This site on a rhodanese domain-containing protein poses a problem of mixed chemistry. Phenylalanines, a proline and a methionine, spread over a helix and a loop, offer nonpolar surface right beside charged side chains. A binder has to cover that surface without stranding the polar groups away from water or a partner.

Target sequence: MSTYSGDISPRDSWEKLKSTPEARLVDVRTQAEWQFVGLPDLSSLETQPVLVSWQIFPTMTKNDAFAQQLAAQGIGTETPLLFLCRSGVRSKAAAELMTSLGYKECWNISDGFEGPLDESRHRGSQGGWKAQGLPWLQG

Starting minibinder, 68 residues: QRRRISSRAYRRRLERLMKSAIRELRREARRRGMSREEVRRALSNLYDLFSGFMDEDMAEVFLALARV

The two are predicted to dock like this:
């Protein structure tokens, strides 16, 4: 129960969302990131990201209401969930938490939206949703 | 993502968000009675968040705002 379903690449997560209409992508980034970095565009799959922050902007403290806010979206424990953050760290923690609370299928989207830092301290060249060419929107 | 300082509108939006965020963080810190060290750590965490979409000029703006 404490071990989540596993890491899944952004491309594989796209295919899972496409093949599994009830599955939801949960973007656990902050409002600032949604606004200034962009959002996954799931419109061609006739769905949208669920937006629930893992850390509260601007104090960056843990969102103690995370699970309650997710459940308030009408998402039950049988819903397959794919968690996304900037580079995979926050979303792994979210997948672990929700698994421990009885959610049956929780995946962490490896490398997240922007991917890890490269040697020049820039993101986007080493993996992630954007680097794999998946649809996204800038706000 | 590498950014150039060619978009004045993007830069102004980001600066407004940074200013608002630092002010809100300080207001919340006063309300909670946070120590100077706790405030310093919170500002560092906020800086780390913004570091993914700041250029060097905006980083200097952040540091100047955080001193106030």
């Amino acid at each position: 129960m404490s071990t989540y379903s596993g890491d899944i690449s952004p491309r594989d997560s796209w295919e899972k969302l496409k093949s599994t209409p009830e599955a939801r992508l949960v973007d656990v980034r902050t409002q600032a990131e949604w606004q200034f970095v962009g959002l996954p565009d799931l419109s061609s799959l006739e769905t949208q990201p669920v937006l629930v922050s893992w850390q509260i902007f601007p104090t960056m403290t843990k969102n103690d209401a995370f699970a309650q806010q997710l459940a308030a979206q009408g998402i039950g424990t049988e819903t397959p969930l794919l968690f996304l953050c900037r580079s995979g760290v926050r979303s792994k923690a979210a997948a672990e938490l929700m698994t421990s609370l009885g959610y049956k299928e929780c995946w962490n989207i490896s490398d997240g939206f922007e991917g890890p830092l490269d040697e020049s301290r820039h993101r986007g060249s080493q993996g992630g949703w954007k680097a794999q060419g998946l649809p996204w929107l800038q706000g | 993502q590498r950014r150039r300082i060619s978009s004045r509108a993007y830069r102004r939006r980001l600066e407004r968000l940074m200013k608002s965020a630092i002010r809100e963080l300080r207001r919340e810190a006063r309300r909670r009675g946070m120590s100077r060290e706790e405030v310093r750590r919170a500002l560092s965490n906020l800086y780390d968040l913004f570091s993914g979409f700041m250029d060097e000029d905006m980083a200097e703006v952040f540091l100047a705002l955080a001193r106030v």

All structures here are computed, and the effect of each replacement is inferred from a predicted interface rather than measured.

At the start, the binder's first helix lays Y10, R13, L14 and L17 against target F36, then follows the target's F57, P58 and T59 with A21, E24, L25 and E28. Its second helix brings L46, L49 and F50 to target F57, and N45 to target M60. In the loop beyond, binder F53 covers target F36 and V37. This design is the current lead, and every replacement is in the binder.

Trial 1 is R13E/D48S/G52N. The variant's predicted grip on the target is looser than before. In the lead, R13 rests on target F36, while D48 and G52 in the second helix graze target R86. The variant cannot be placed reliably, so its contacts are unknown. Glutamate may cover an aromatic ring less well than arginine, and serine removes a negative charge near R86, but the three effects cannot be separated.

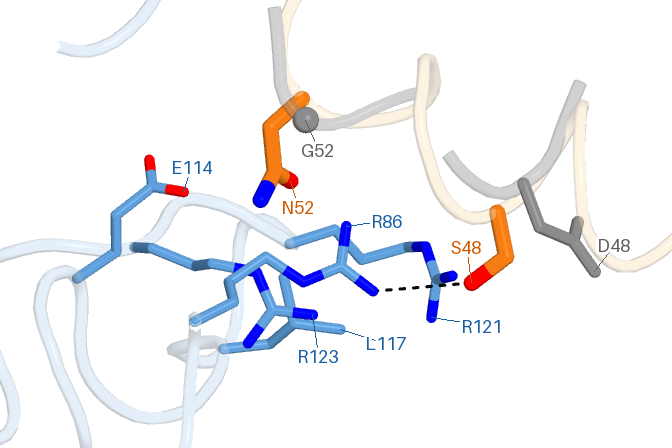
G52N and D48S near target R86, E114 and R123, with old side chains in gray, new ones in orange and target residues in blue. Dashes in these pictures mark polar contacts in a single prediction; the text goes by what most predictions agree on, which may be fewer bonds.

Trial 2 is R2Y/A21Y/F50L. The likely effect is that modelled binding gets much weaker. Loop residue R2 has no stable partner in the lead, whereas A21 sits against target F57 and P58, and F50 also meets F57. No dependable arrangement emerges for the variant. Tyrosine may overfill the alanine's space, and leucine gives up an aromatic contact.

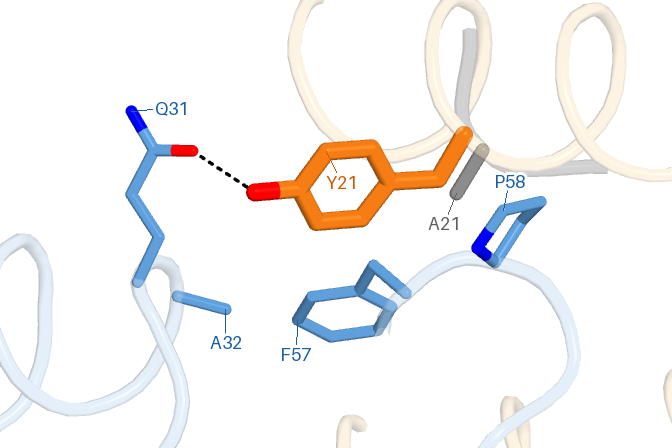
A21Y with target Q31, A32, F57 and P58.

Trial 3 is M54Q, and the takeaway is that predicted binding holds steady. Neither methionine nor glutamine keeps a contact with the target from this loop position, which probably explains why the added polarity matters little. The replacement is not kept.

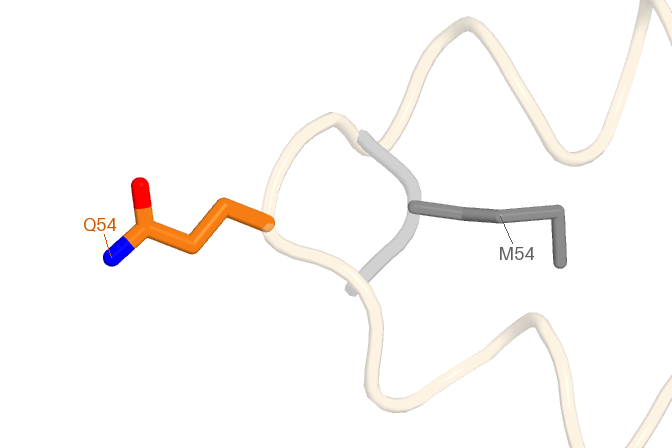
M54Q, with the old binder laid onto the new pose and no target residue near enough to draw.

Trial 4 is A21S/A42L. Our model suggests that the pair has little effect on recognition of the target. Serine lies against target F57 and P58 as alanine does, so another small side chain seems to fit. At position 42 in the second helix, leucine only brushes target T59, like the alanine before it. The lead stays.

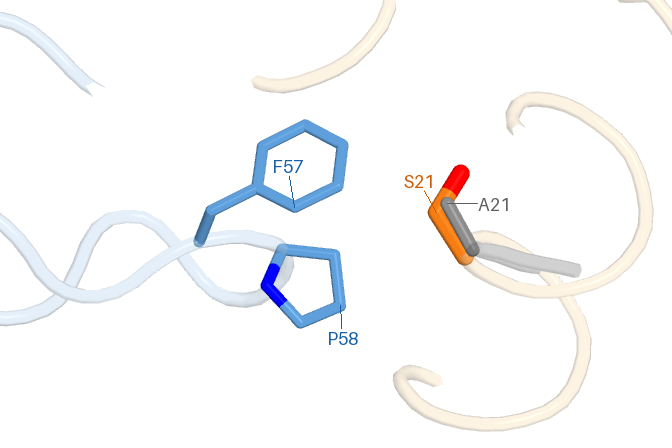
A21S beside target F57 and P58.

Trial 5 is L49Y, and the variant is predicted to bind the target worse. L49 nestles among target E33, F57 and M60, and its backbone hydrogen bonds to target R86. With tyrosine, the binder's placement becomes uncertain. This loss belongs to a single replacement, plausibly because a long, rigid ring is too large for the space.

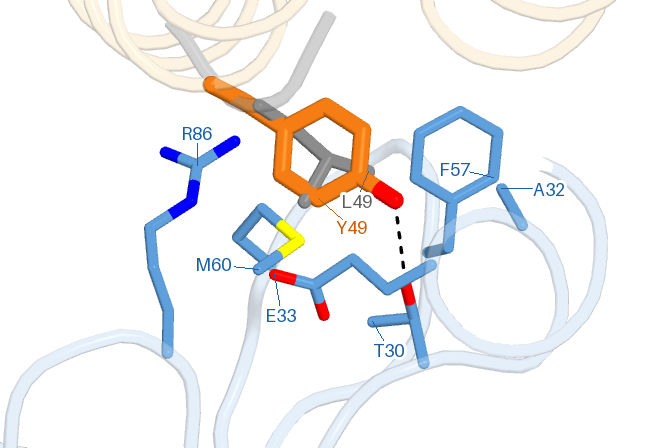
L49Y among target E33, F57, M60 and R86.

Trial 6 is D48F/G52E. The computed grip is looser than the lead's. Both original residues lightly touch target R86, and the variant gives no trustworthy contacts to compare. Phenylalanine removes a charge complementary to arginine. Glutamate supplies one, but may be too long for a position that held glycine.

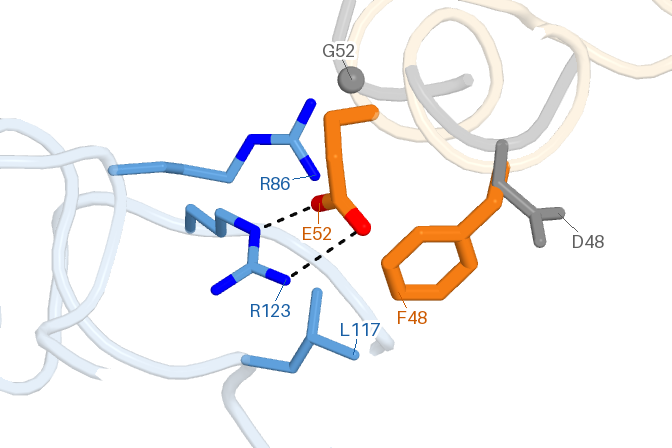
G52E and D48F near target R86, L117 and R123.

Trial 7 is R2E/L46F/F50Y. The expected effect is much weaker binding. In the lead, R2 has no lasting contact, L46 presses on target F57 and P58, and F50 adjoins F57. The variant finds no convincing position. A ring at 46 or an added hydroxyl at 50 could disturb the close fit around F57.

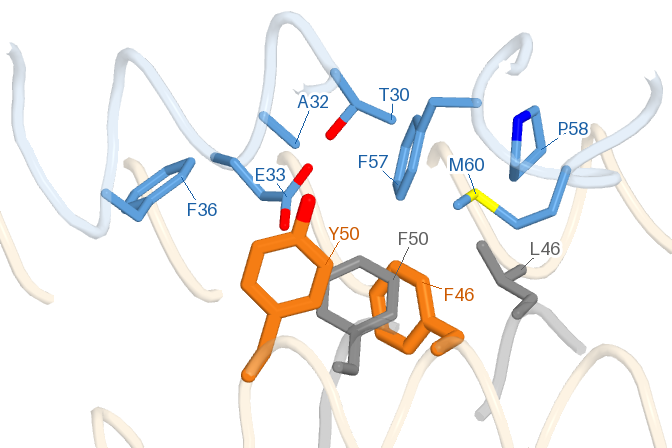
F50Y and L46F with target F36, F57, P58 and M60.

Trial 8 is Q1W/A21Y. The takeaway is that predicted binding deteriorates. Terminal Q1 only skims target R123 in the lead, while A21 lies directly on target F57 and P58. The new contacts are unresolved, but a second loss involving A21Y adds to the suspicion of crowding there.

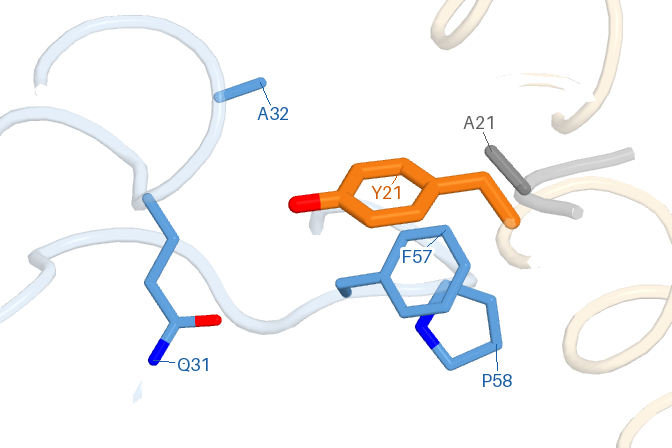
A21Y next to target A32, F57 and P58.

Trial 9 is R2N/R3T/A42H. Our model suggests that recognition is essentially unchanged. Loop positions 2 and 3 remain without steady partners. Where alanine grazed target T59, H42 hydrogen bonds to its backbone and leans on target T61, and binder L46 gains contact with target M60. These additions bring no evident benefit, perhaps because histidine gives up water to make its bond. The lead is unchanged.

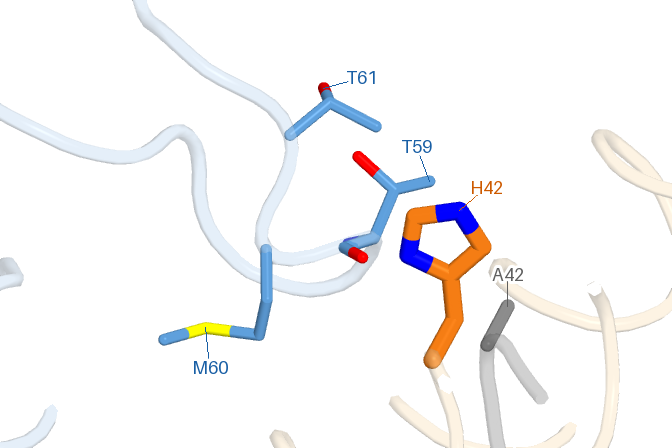
A42H beside target T59, M60 and T61.

Trial 10 is R2T/L17F. The variant is expected to bind about equally well. F17 meets the same target residues as leucine, A32, F36 and F57, while T2 brushes target W136 and binder A21 loses touch with target P58. Position 17 appears to accept either hydrophobic shape. Neither replacement is carried forward.

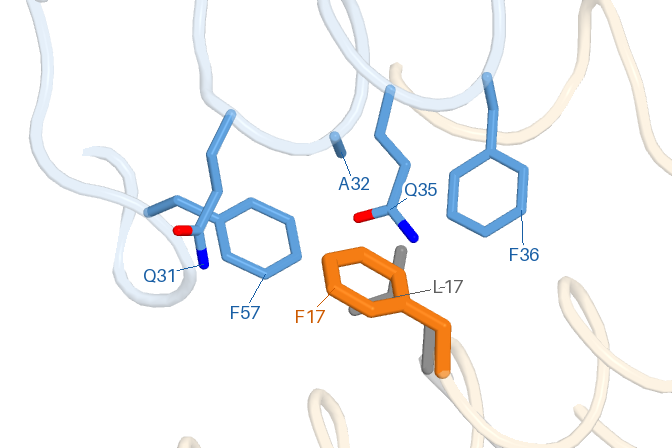
L17F among target A32, F36 and F57.

Trial 11 is L25A/L46F. The modelled grip is far looser than before. Both leucines contact target P58 in the lead, and L46 also meets F57. The variant has no well-defined placement. Alanine may uncover the proline, and phenylalanine may crowd the target loop. L46F has now appeared in two large losses, though never alone.

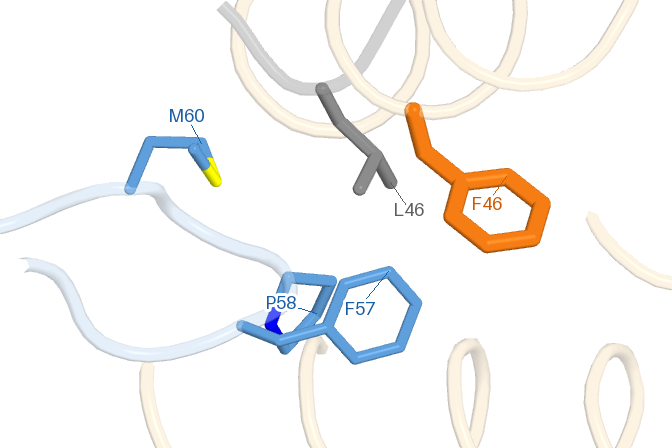
L46F with target F57, P58 and M60.

Trial 12 is E28H/N45E/G52S. The predicted effect is that binding gets stronger. H28 keeps the contact with target T59, and E45 the one with target M60. Where glycine hardly reached target R86, S52 hydrogen bonds to both R86 and E114. Meanwhile binder L17 loses target A32, and L49 loses its backbone bond to R86. A small hydroxyl serving the charged patch is an appealing explanation, although serine is not tested alone. This variant becomes the current lead.

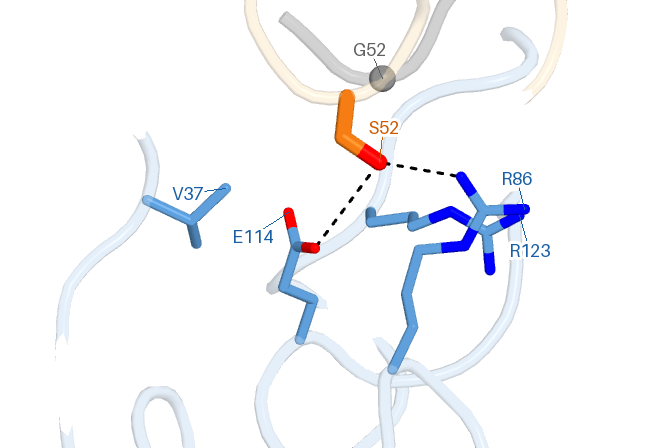
G52S with target V37, R86, E114 and R123.

Trial 13 is A21Y/S51D. The takeaway is that computed binding deteriorates sharply. In the lead, A21 still rests on target F57 and P58, and S51 in the second helix just reaches target R86. The variant cannot be positioned with confidence. Aspartate may contribute, but A21Y has now accompanied a loss with three different sets of partners, which points toward its bulk.

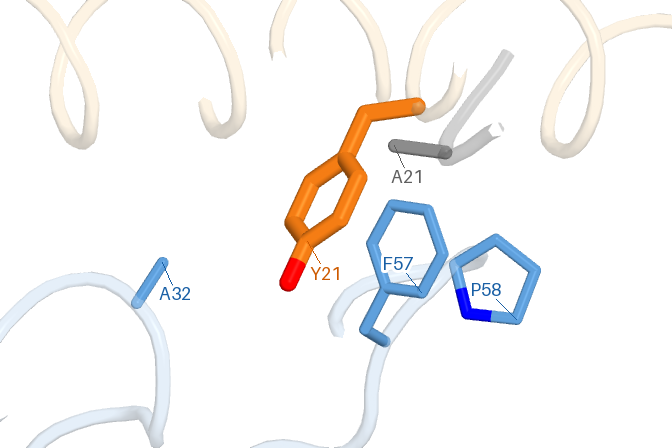
A21Y alongside target A32, F57 and P58.

Trial 14 is S6F. Our model suggests that it enhances recognition of the target. Neither serine nor phenylalanine holds a steady target contact from this loop, so the contacts do not explain the gain. S6F joins the current lead.

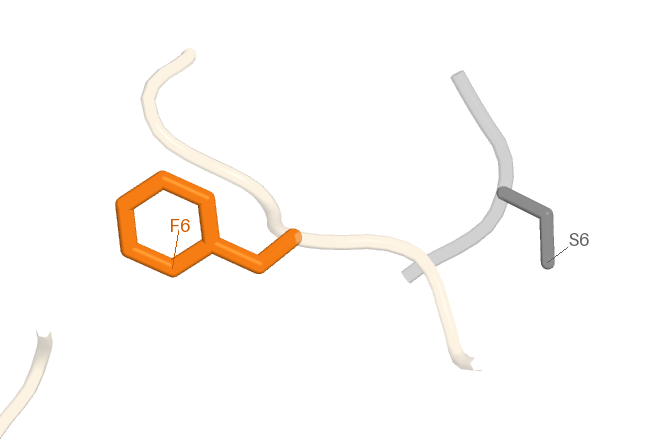
S6F, with the old binder overlaid on the new pose and no target residue close enough to show.

Trial 15 is R3G/L49V, and the variant is predicted to bind better. Loop position 3 has no stable partner before or after. V49 keeps target E33, F57 and M60 but gives up the contact with T30 that leucine makes in the lead. Binder H28 gains target T61 and L46 gains M60, while binder L14 leaves target F36 and D48 loses a salt bridge with R86. The shorter valine may let the binder settle toward the target loop, consistent with the loss from tyrosine, though R3G could contribute. Both replacements enter the current lead.

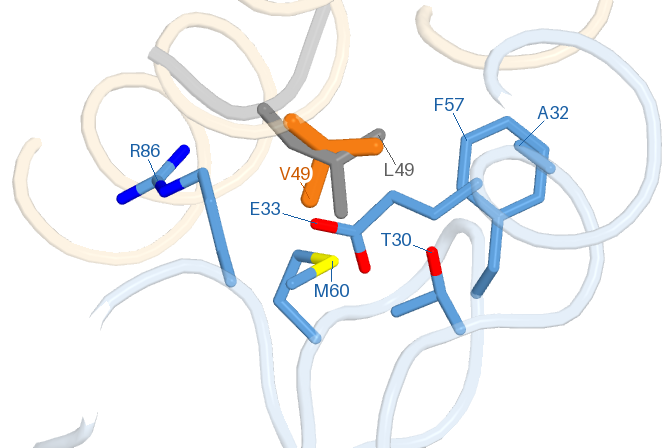
L49V among target T30, E33, F57 and M60.

Trial 16 is I5T. The predicted grip is about as tight as before. Neither residue engages the target steadily from this loop, so trading a hydrophobic side chain for a small polar one seems to matter little. The lead keeps I5.

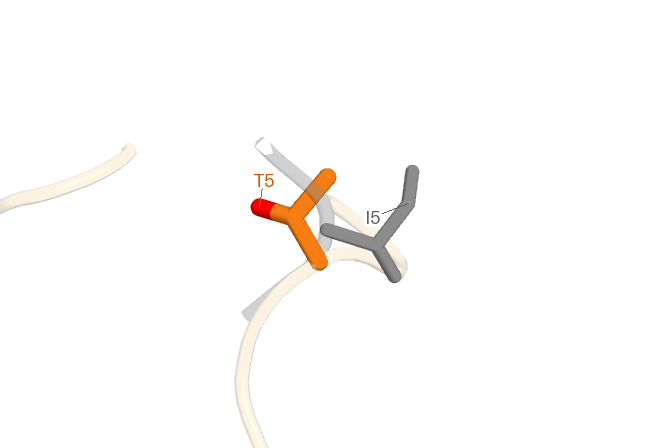
I5T, with no target residue near enough to draw.

The best design overall comes from trial 15 and carries R3G/S6F/E28H/N45E/L49V/G52S. It is predicted to bind far better than the start, with a confidently modelled interface.

Final sequence: QRGRIFSRAYRRRLERLMKSAIRELRRHARRRGMSREEVRRALSELYDVFSSFMDEDMAEVFLALARV

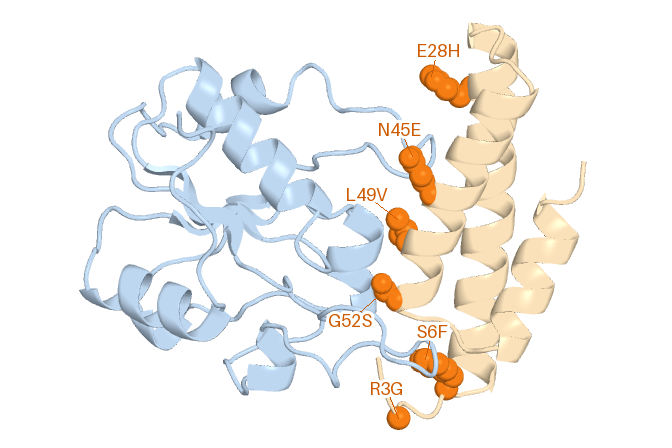
The whole final complex, with the target in pale blue, the binder in pale orange and side chains that differ from the start as orange spheres.

The predictions favor a closely fitted, mostly nonpolar cover for target F36, F57, P58 and M60. Binder Y10, R13 and F53 surround F36, and either leucine or phenylalanine at 17 bridges to F57. Around the target loop, they favor a small alanine or serine at 21, a compact aliphatic residue such as valine at 49, and keeping L25, L46 and F50, although those three are only changed in combinations.

At the polar rim, the favored set is H28 against target T59 and T61, E45 hydrogen bonding to target Q55, and S52 hydrogen bonding to target E114. Phenylalanine at 6 is also favored, for no visible reason. The predictions argue against tyrosine at 49 and, less directly, against tyrosine at 21, phenylalanine at 46, and replacing D48 while putting asparagine or glutamate at 52.